The target is a GNAT family N-acetyltransferase from Bacillota.

Target sequence: MITLKEITKDNFWDCIELTVSKDQEDFVTSNAISIAQSKVQPECIPLAIYHHDIMVGFVMYCLDVDDNEYWIYRFMIDEKYQNMGYGTQALEQVIERIKEDKTHHNIFVGAHRDGEVAINLYKNFGFEFNGQIFGHEHVMVLTY

Starting nanobody (VHH), numbered sequentially along the chain: EVQLVESGGGLVQAGGSLRLSCVASGISIENKIMAWYRQPPGNERDWVATIGKKKPWYADSVKGRFTVSRDNAKNTLYLQMNSLEPEDTATYYCWDNKEDIWGQGTLVTVSS

Predicted structure:
Amino acid sequence: MITLKEITKDNFWDCIELTVSKDQEDFVTSNAISIAQSKVQPECIPLAIYHHDIMVGFVMYCLDVDDNEYWIYRFMIDEKYQNMGYGTQALEQVIERIKEDKTHHNIFVGAHRDGEVAINLYKNFGFEFNGQIFGHEHVMVLTY
Amino acid sequence: EVQLVESGGGLVQAGGSLRLSCVASGISIENKIMAWYRQPPGNERDWVATIGKKKPWYADSVKGRFTVSRDNAKNTLYLQMNSLEPEDTATYYCWDNKEDIWGQGTLVTVSS
């Protein structure tokens, strides 16, 4: 069972030590940078992803103040725990949290075009490319 | 077969207006994500506007001046361009998300 937990002094060092494969390093902002960002952008909500008592990943979502839309800014599963369904379960829970806000109807995520695993995961939840590009990331949107 | 055909480009004075059309065939555009891009001479293709399922999105450079819309009965996507500037000079392309296809483009030239 996947649970999402706040970042605390007790789990911070475990969180920033999570790693992705070398293939994925160019597509993933470090968790340390993401947690630091949440300090100055309090609308960004960083969460550790747990399978029982084991930290397996990290996610940060945000109600972006510039466009008033929900974004999943960061999403990673540690390479040791990939392909075990944890990404799917975590994304489902994040989406359900965002959907509790009935005043919004879109969720956005940026994806590197070469990040096929992440793109396929997002497509399975109904995300579609919307044509926007920010740097090396192509924007996908889920409309509900 | 799926096709997108842009039209409505031309020469216009700065401050003027144009409406571009993108007629789709082989697909329905209703409730689809579609977009307009532009390629200025000698530059990369830039995103301009997207019409989503519930609302449109615009690049900062065109926000407030351009409007994207669709007519489901005519299966046509529109780009209304107002307050045109010389920097808007480009070939404009229509893009369909689902099939990942492009039209042939229509040239817009804005003279000072």
């Amino acid at each position: 069972m996947i649970t999402l937990k706040e970042i605390t002094k007790d789990n911070f060092w475990d969180c920033i030590e999570l790693t992705v494969s070398k293939d994925q390093e160019d597509f993933v902002t470090s968790n340390a940078i993401s947690i630091a960002q949440s300090k100055v952008q309090p609308e960004c909500i960083p969460l550790a992803i747990y399978h029982h008592d084991i930290m397996v990943g990290f996610v940060m979502y945000c109600l972006d103040v510039d466009d008033n839309e929900y974004w999943i800014y960061r999403f990673m599963i540690d390479e040791k725990y990939q392909n075990m369904g944890y990404g799917t379960q975590a994304l489902e829970q994040v989406i359900e949290r965002i959907k509790e806000d009935k005043t919004h109807h879109n969720i956005f995520v940026g994806a590197h075009r070469d990040g096929e695993v992440a793109i396929n995961l997002y497509k399975n939840f109904g995300f579609e490319f919307n044509g926007q590009i920010f740097g090396h990331e192509h924007v996908m949107v889920l409309t509900y | 077969e799926v096709q997108l055909v842009e039209s409505g480009g031309g020469l216009v004075q700065a401050g003027g207006s144009l409406r571009l059309s993108c007629v789709a065939s082989g697909i329905s555009i209703e409730n689809k994500i579609m977009a307009w891009y532009r390629q200025p001479p000698g530059n990369e293709r830039d995103w301009v506007a997207t019409i989503g399922k519930k609302k449109p999105w615009y690049a900062d450079s065109v926000k407030g001046r351009f409007t994207v819309s669709r007519d489901n009965a005519k299966n046509t996507l529109y780009l209304q361009m107002n307050s045109l500037e010389p920097e808007d000079t480009a070939t404009y392309y229509c893009w369909d998300n689902k099939e990942d296809i492009w039209g042939q483009g229509t040239l817009v030239t804005v003279s000072s």

All structures and binding effects described here are computed, not measured.

## Candidate 1: I33T

If I33T is introduced, the parent (here the starting nanobody) is predicted to remain by far the better binder. I33, in CDR1, lies against target E128 and N130, and the variant has no reliable bound pose. Threonine keeps the β-branch but is shorter and carries a hydroxyl, which suggests that this site needs nonpolar bulk.

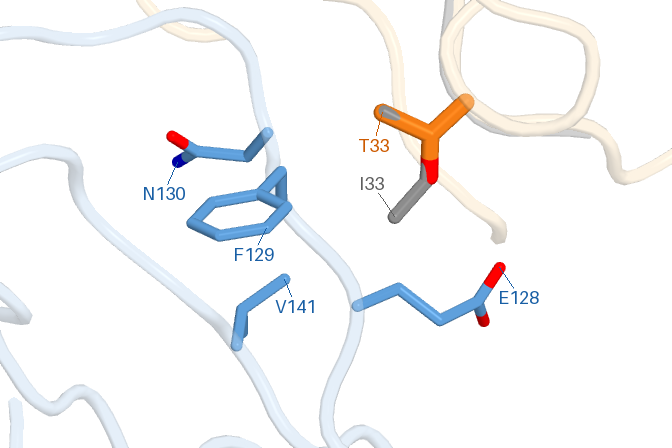
I33T overlaid on the parent's pose near target E128 and N130, with the old side chain in gray, the new one in orange and target residues in blue. Only one of the repeated predictions is pictured each time, with dashes for its possible hydrogen bonds; the text follows the consensus of the predictions, so the two can differ.

## Candidate 2: K54S+N97R

Following K54S+N97R, the nanobody is expected to bind much less tightly. In the parent, CDR2 residue K54 rests on target H105 and T143 and hydrogen-bonds to the Y144 backbone, while CDR3 residue N97 hydrogen-bonds to the target backbone at F129. Serine lacks lysine's reach, and arginine may be too long for the backbone contact. No dependable complex emerges, and either mutation could be responsible.

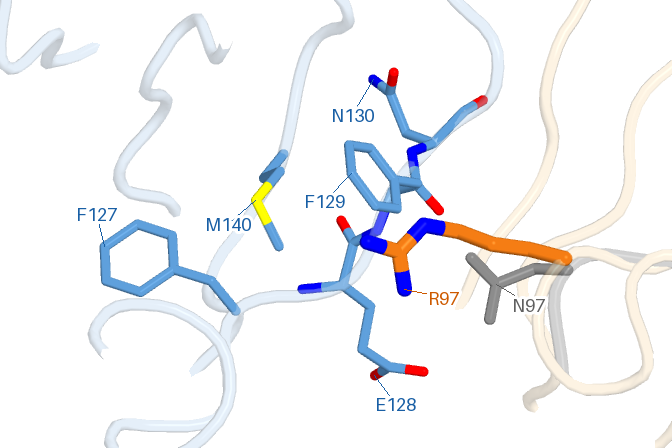
N97R overlaid on the parent's pose near target E128, F129 and N130.

## Candidate 3: K54T+W95S+N97M

With K54T+W95S+N97M, the modelled hold on the target is far weaker. The parent's W95, in CDR3, covers target loop residues F129, N130 and G131, a surface that serine is too small to span. Threonine also shortens the side chain at 54, and methionine lacks the amide of N97. The pose becomes uncertain, with no single cause isolated.

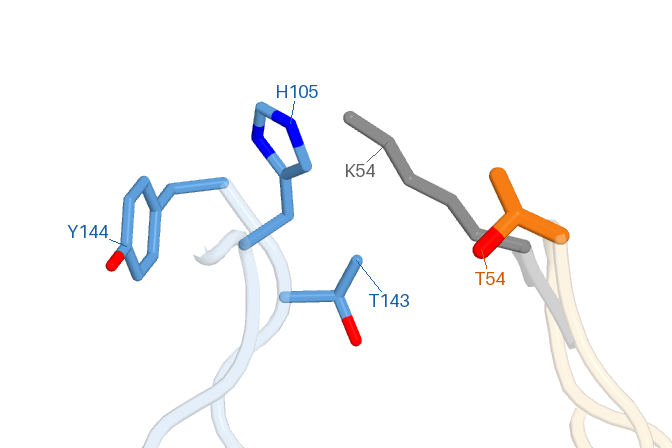
K54T overlaid on the parent's pose near target H105, T143 and Y144.

## Candidate 4: T50R

If T50R is made, the parent is predicted to bind far better than the variant. T50, in CDR2, sits against target N130 and hydrogen-bonds to its backbone. Arginine yields no convincing pose, probably because a long, charged side chain cannot fit where a compact hydroxyl-bearing one meets the target's main chain.

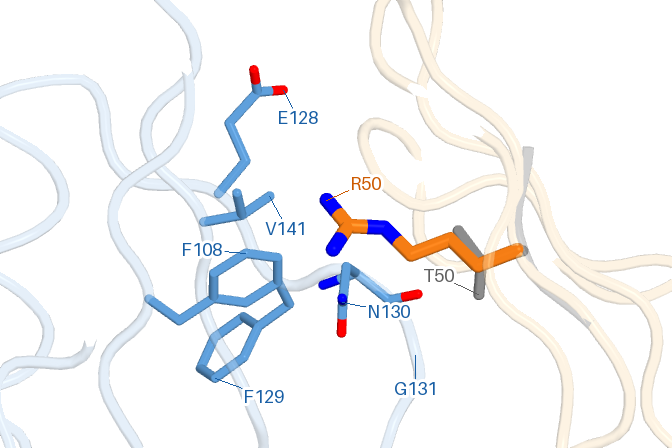
T50R overlaid on the parent's pose near target F129, N130 and G131.

## Candidate 5: I33S+K53E

After I33S+K53E, computed binding is much weaker and the nanobody cannot be placed reliably. CDR2 residue K53 forms a salt bridge with target E128 and leans on T143, so glutamate would turn an attraction into a repulsion. Serine at 33 removes packing against the same E128. Both are plausible liabilities.

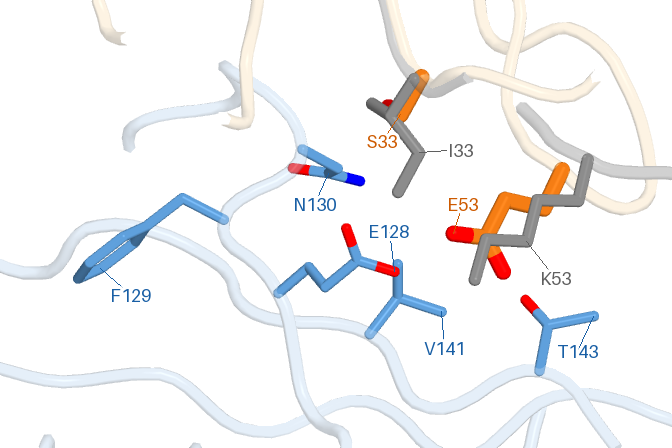
I33S+K53E overlaid on the parent's pose near target E128, N130 and T143.

## Candidate 6: K55P+N97D

With K55P+N97D, the nanobody is predicted to grip the target far less firmly, and its pose is unresolved. Proline removes the salt bridge from CDR2 residue K55 to target E69 and constrains the loop. Aspartate resembles N97 in shape but cannot donate a side-chain hydrogen bond, and it brings negative charge near target E128. Their effects cannot be separated.

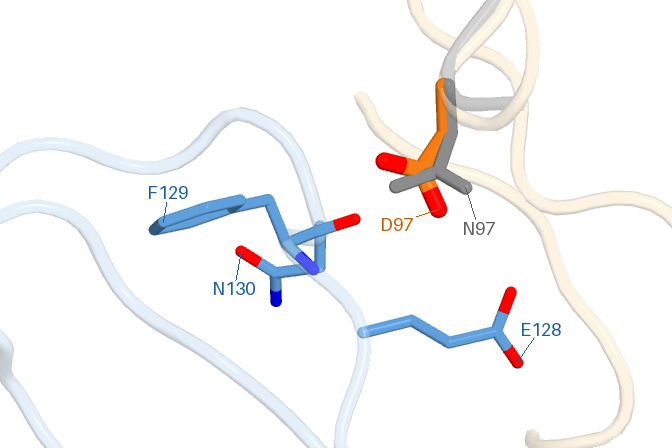
N97D overlaid on the parent's pose near target E128, F129 and N130.

## Candidate 7: I33S

If I33S is introduced alone, the parent is expected to be the much stronger binder. The packing of I33 on target E128 and N130 gives way to an uncertain pose, consistent with a need for nonpolar bulk. Because serine is damaging by itself, candidate 5 says little about K53E.

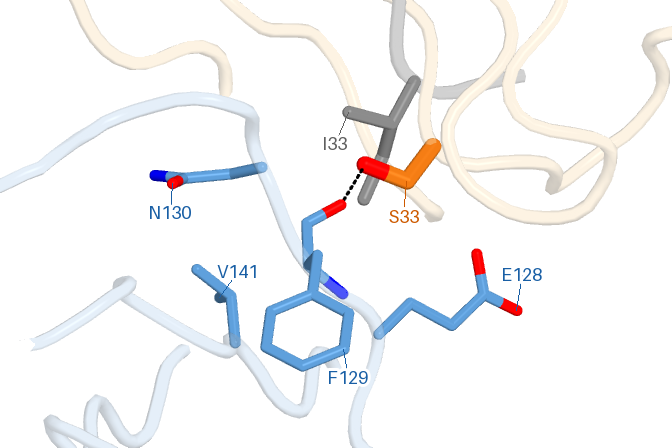
I33S with target E128, F129 and N130.

## Candidate 8: K53P

Following K53P, the nanobody is predicted to bind far less tightly, with no well-defined complex. Proline can neither pair with target E128 nor reproduce lysine's extended contact with T143. It may also distort CDR2, so the loss need not reflect charge alone.

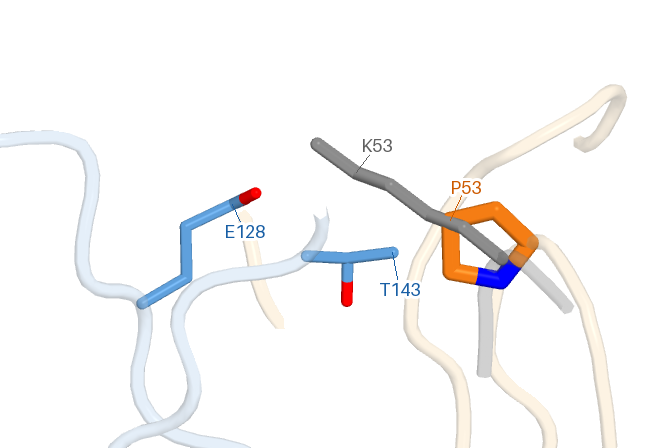
K53P overlaid on the parent's pose near target E128 and T143.

## Candidate 9: K54F+W95M

With K54F+W95M, the computed grip is much looser. Phenylalanine cannot offer a side-chain hydrogen bond to the target's Y144 backbone, and methionine replaces the broad ring lying over target F129 to G131 with a narrow, flexible chain. Hydrophobic replacements do not sustain a credible pose here, although either could be at fault.

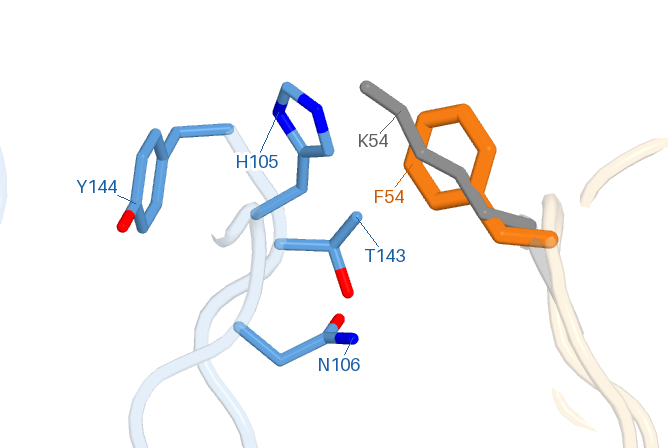
K54F overlaid on the parent's pose near target H105, T143 and Y144.

## Candidate 10: N97F

If N97F is applied, the parent is predicted to stay far ahead as a binder. A bulky ring replaces the amide at the position that hydrogen-bonds to the target's F129 backbone, and no trustworthy pose results. This single mutation suggests that position 97 needs a small polar group.

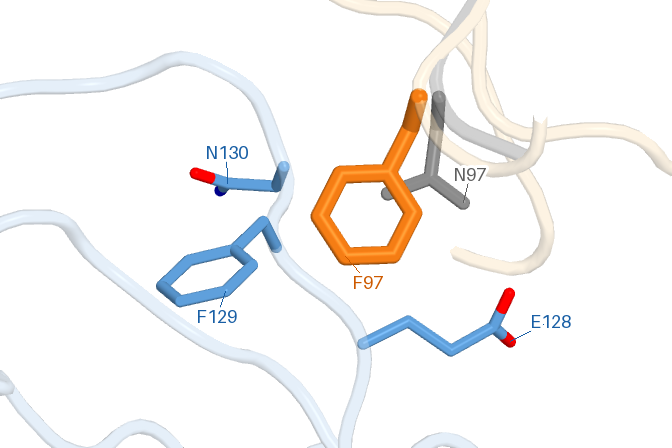
N97F overlaid on the parent's pose near target E128, F129 and N130.

## Candidate 11: E30D+I33V+N97S

Following E30D+I33V+N97S, the nanobody is predicted to bind more tightly. V33 still meets target E128 and N130, S97 keeps the hydrogen bond to the F129 backbone, and CDR2 residue W57 gains contact with target N106. Position 30, in CDR1, has no persistent target contact before or after.

Valine has nearly the shape of threonine, so its tolerance suggests that polarity was the problem in candidate 1. The smaller side chains may let the nanobody settle differently, but no one mutation can be credited. This candidate becomes the parent.

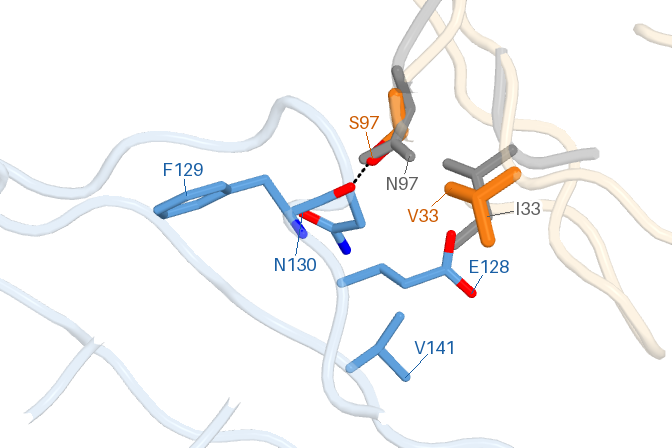
I33V+N97S with target E128, F129 and N130.

## Candidate 12: V33N+S97N

With V33N+S97N, the nanobody is expected to hold the target far less firmly, and it has no assured pose. Asparagine at 97 already reached the target's F129 backbone in the starting design, so suspicion falls mainly on N33. Like serine and threonine, it puts a polar group where an aliphatic one lay against target E128 and N130.

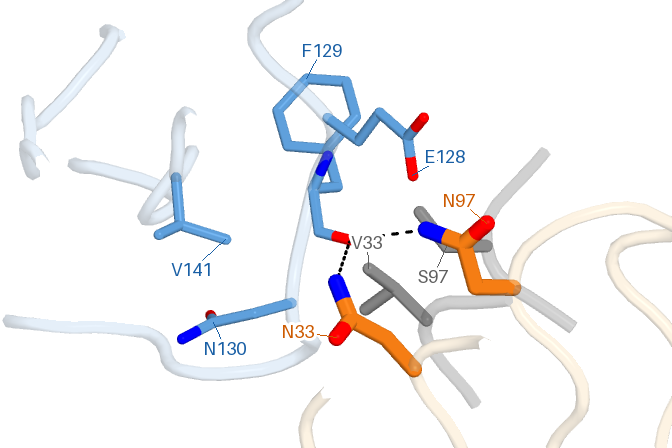
V33N+S97N with target E128, F129 and N130.

## Candidate 13: K54N

If K54N is introduced, the variant is predicted to outperform the parent. Position 54 gives up its contact with target H105 and its hydrogen bond to the Y144 backbone, keeps T143, and forms a new hydrogen bond with target N106. A short amide can both donate and accept hydrogen bonds, and it may cost less to immobilize than lysine. The gain belongs to this mutation alone, which is carried forward.

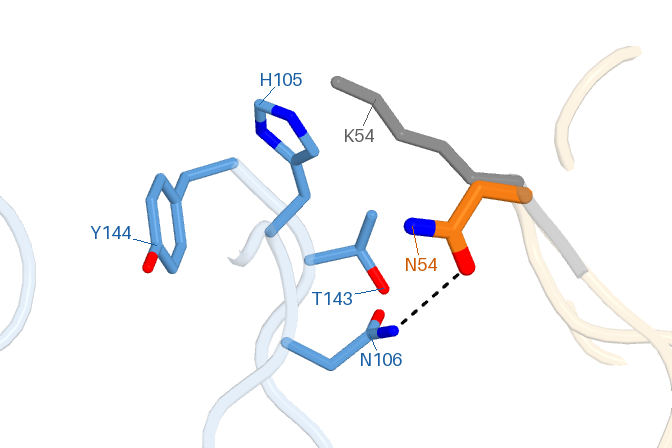
K54N with target H105, N106, T143 and Y144.

## Candidate 14: V33I+K98T

After V33I+K98T, predicted binding is tighter. In the current parent, V33 lies against target N130 but no longer E128. Isoleucine, one carbon larger, reaches both, and the nanobody's W57 regains contact with target V141. CDR3 position 98 only grazes target E128 as either lysine or threonine. Fuller packing at 33 is a reasonable explanation, though K98T may contribute. Both mutations pass into the new parent.

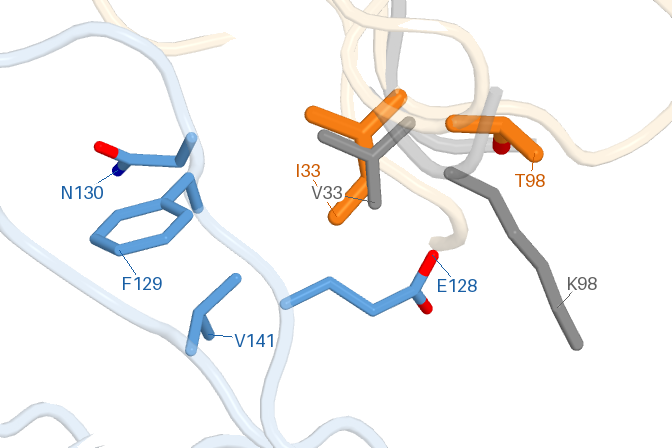
V33I+K98T with target E128, F129 and N130.

## Candidate 15: K53A+K55R+D100S

With K53A+K55R+D100S, the modelled hold is much weaker and the pose is in doubt. Alanine removes the salt bridge to target E128 and shortens the chain that rests on T143. Arginine could in principle still pair with target E69, and CDR3 residue D100 has no lasting target contact. K53A is thus the likeliest cause, although it is not tested alone.

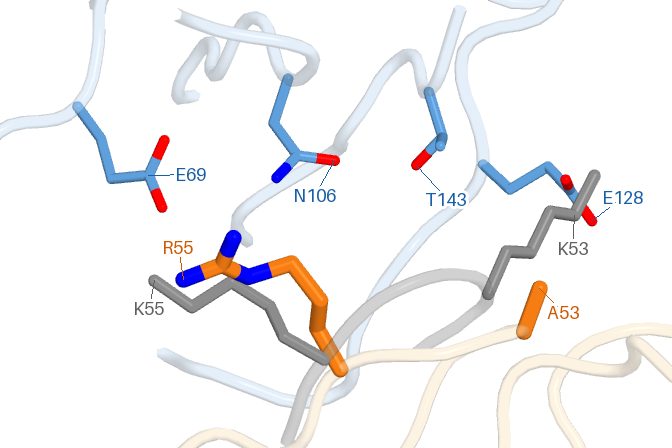
K53A+K55R overlaid on the parent's pose near target E69, E128 and T143.

## Candidate 16: I33L

If I33L is made, the parent is predicted to be the better binder by a wide margin. Leucine matches isoleucine in size and hydrophobicity but branches one carbon farther from the backbone, and no reliable pose is found. The site against target E128 and N130 appears to require both β-branching and a nonpolar surface, which isoleucine and valine provide.

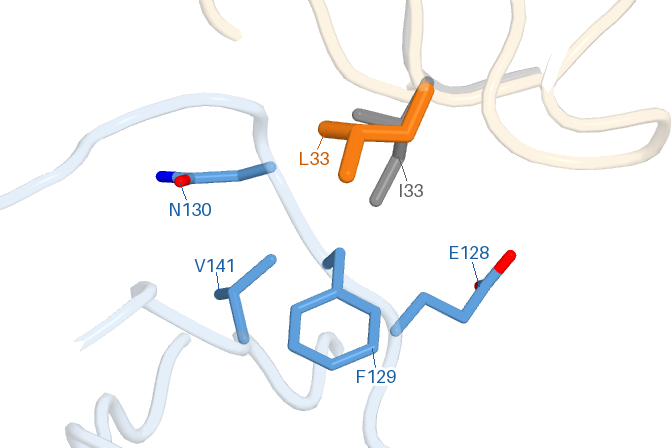
I33L with target E128, F129 and N130.

## Candidate 17: I33T+N54F

Following I33T+N54F, the nanobody is expected to bind much less tightly, with no settled placement. Threonine again puts a hydroxyl into the packing site at target E128 and N130, and phenylalanine cannot keep the side-chain hydrogen bond to target N106. I33T was already strongly unfavorable in the starting design, so the cost of N54F is unknown.

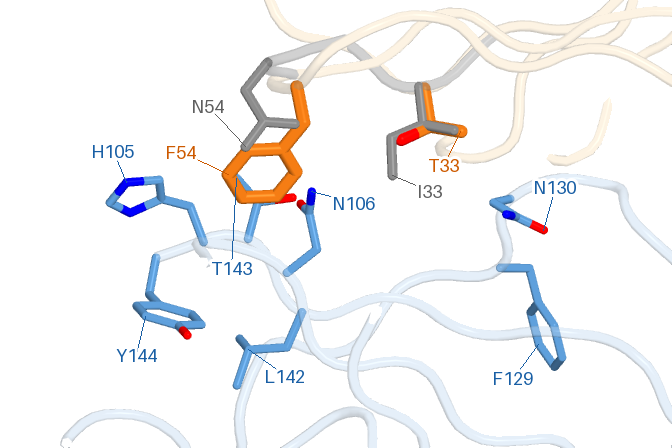
I33T+N54F overlaid on the parent's pose near target N106, N130 and T143.

## Candidate 18: T50Q+N54L+W57D

With T50Q+N54L+W57D, the nanobody is predicted to hold the target far less firmly. Glutamine lengthens the compact side chain at the target's N130 backbone, and leucine removes the amide that bonds to target N106. Aspartate replaces the ring of W57 with a charge facing hydrophobic target residues F108 and V141. Any of these could explain the lack of a dependable pose.

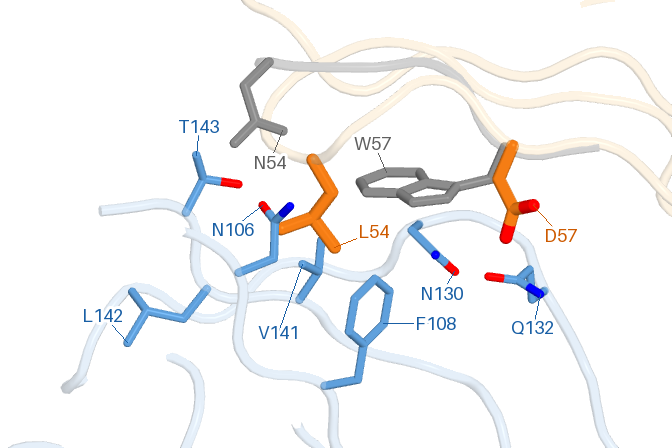
N54L+W57D overlaid on the parent's pose near target N106, F108, V141 and T143.

## Final design and target preferences

The best design is candidate 14, which differs from the start by E30D+K54N+N97S+K98T. It is predicted to bind far better than the starting nanobody, with a confidently modelled interface.

Final sequence: EVQLVESGGGLVQAGGSLRLSCVASGISIDNKIMAWYRQPPGNERDWVATIGKNKPWYADSVKGRFTVSRDNAKNTLYLQMNSLEPEDTATYYCWDSTEDIWGQGTLVTVSS

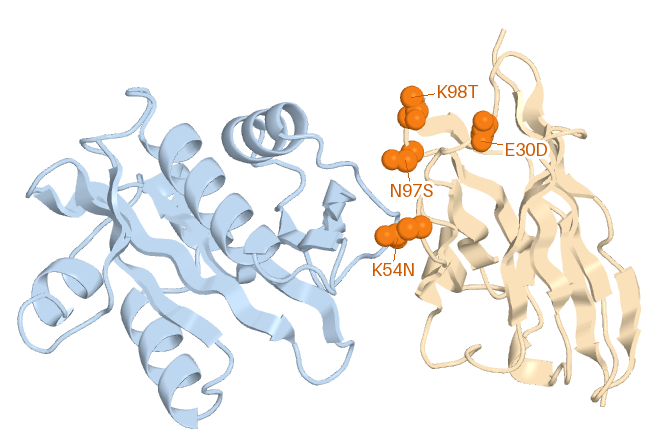
The final complex, with the target in pale blue, the nanobody in pale orange and side chains that differ from the start as orange spheres.

The predictions favor a binder that follows the target loop from E128 to Q132 closely. Nanobody Y37, T50 and S97 hydrogen-bond to the target backbone at G131, N130 and F129, respectively, while W47 and W95 lay aromatic surface over the loop. Positions 50 and 97 appear to need compact polar side chains, and position 33 a β-branched aliphatic one, isoleucine or valine. Framework residues Y37 and W47 are never varied, so their role is inferred from contacts alone.

Around this loop, the models favor asparagine at 54 to bond with target N106, lysines at 53 and 55 to pair with target E128 and E69, and tryptophan at 57 to cover target F108 and V141. Support for K55, W57 and W95 comes only from contacts and combined mutations.

The clearest changes to avoid are polar residues or leucine at 33, arginine at 50, proline at 53 and phenylalanine at 97. Overall, the predictions favor modest adjustments that preserve the backbone hydrogen bonds, salt bridges and aromatic packing.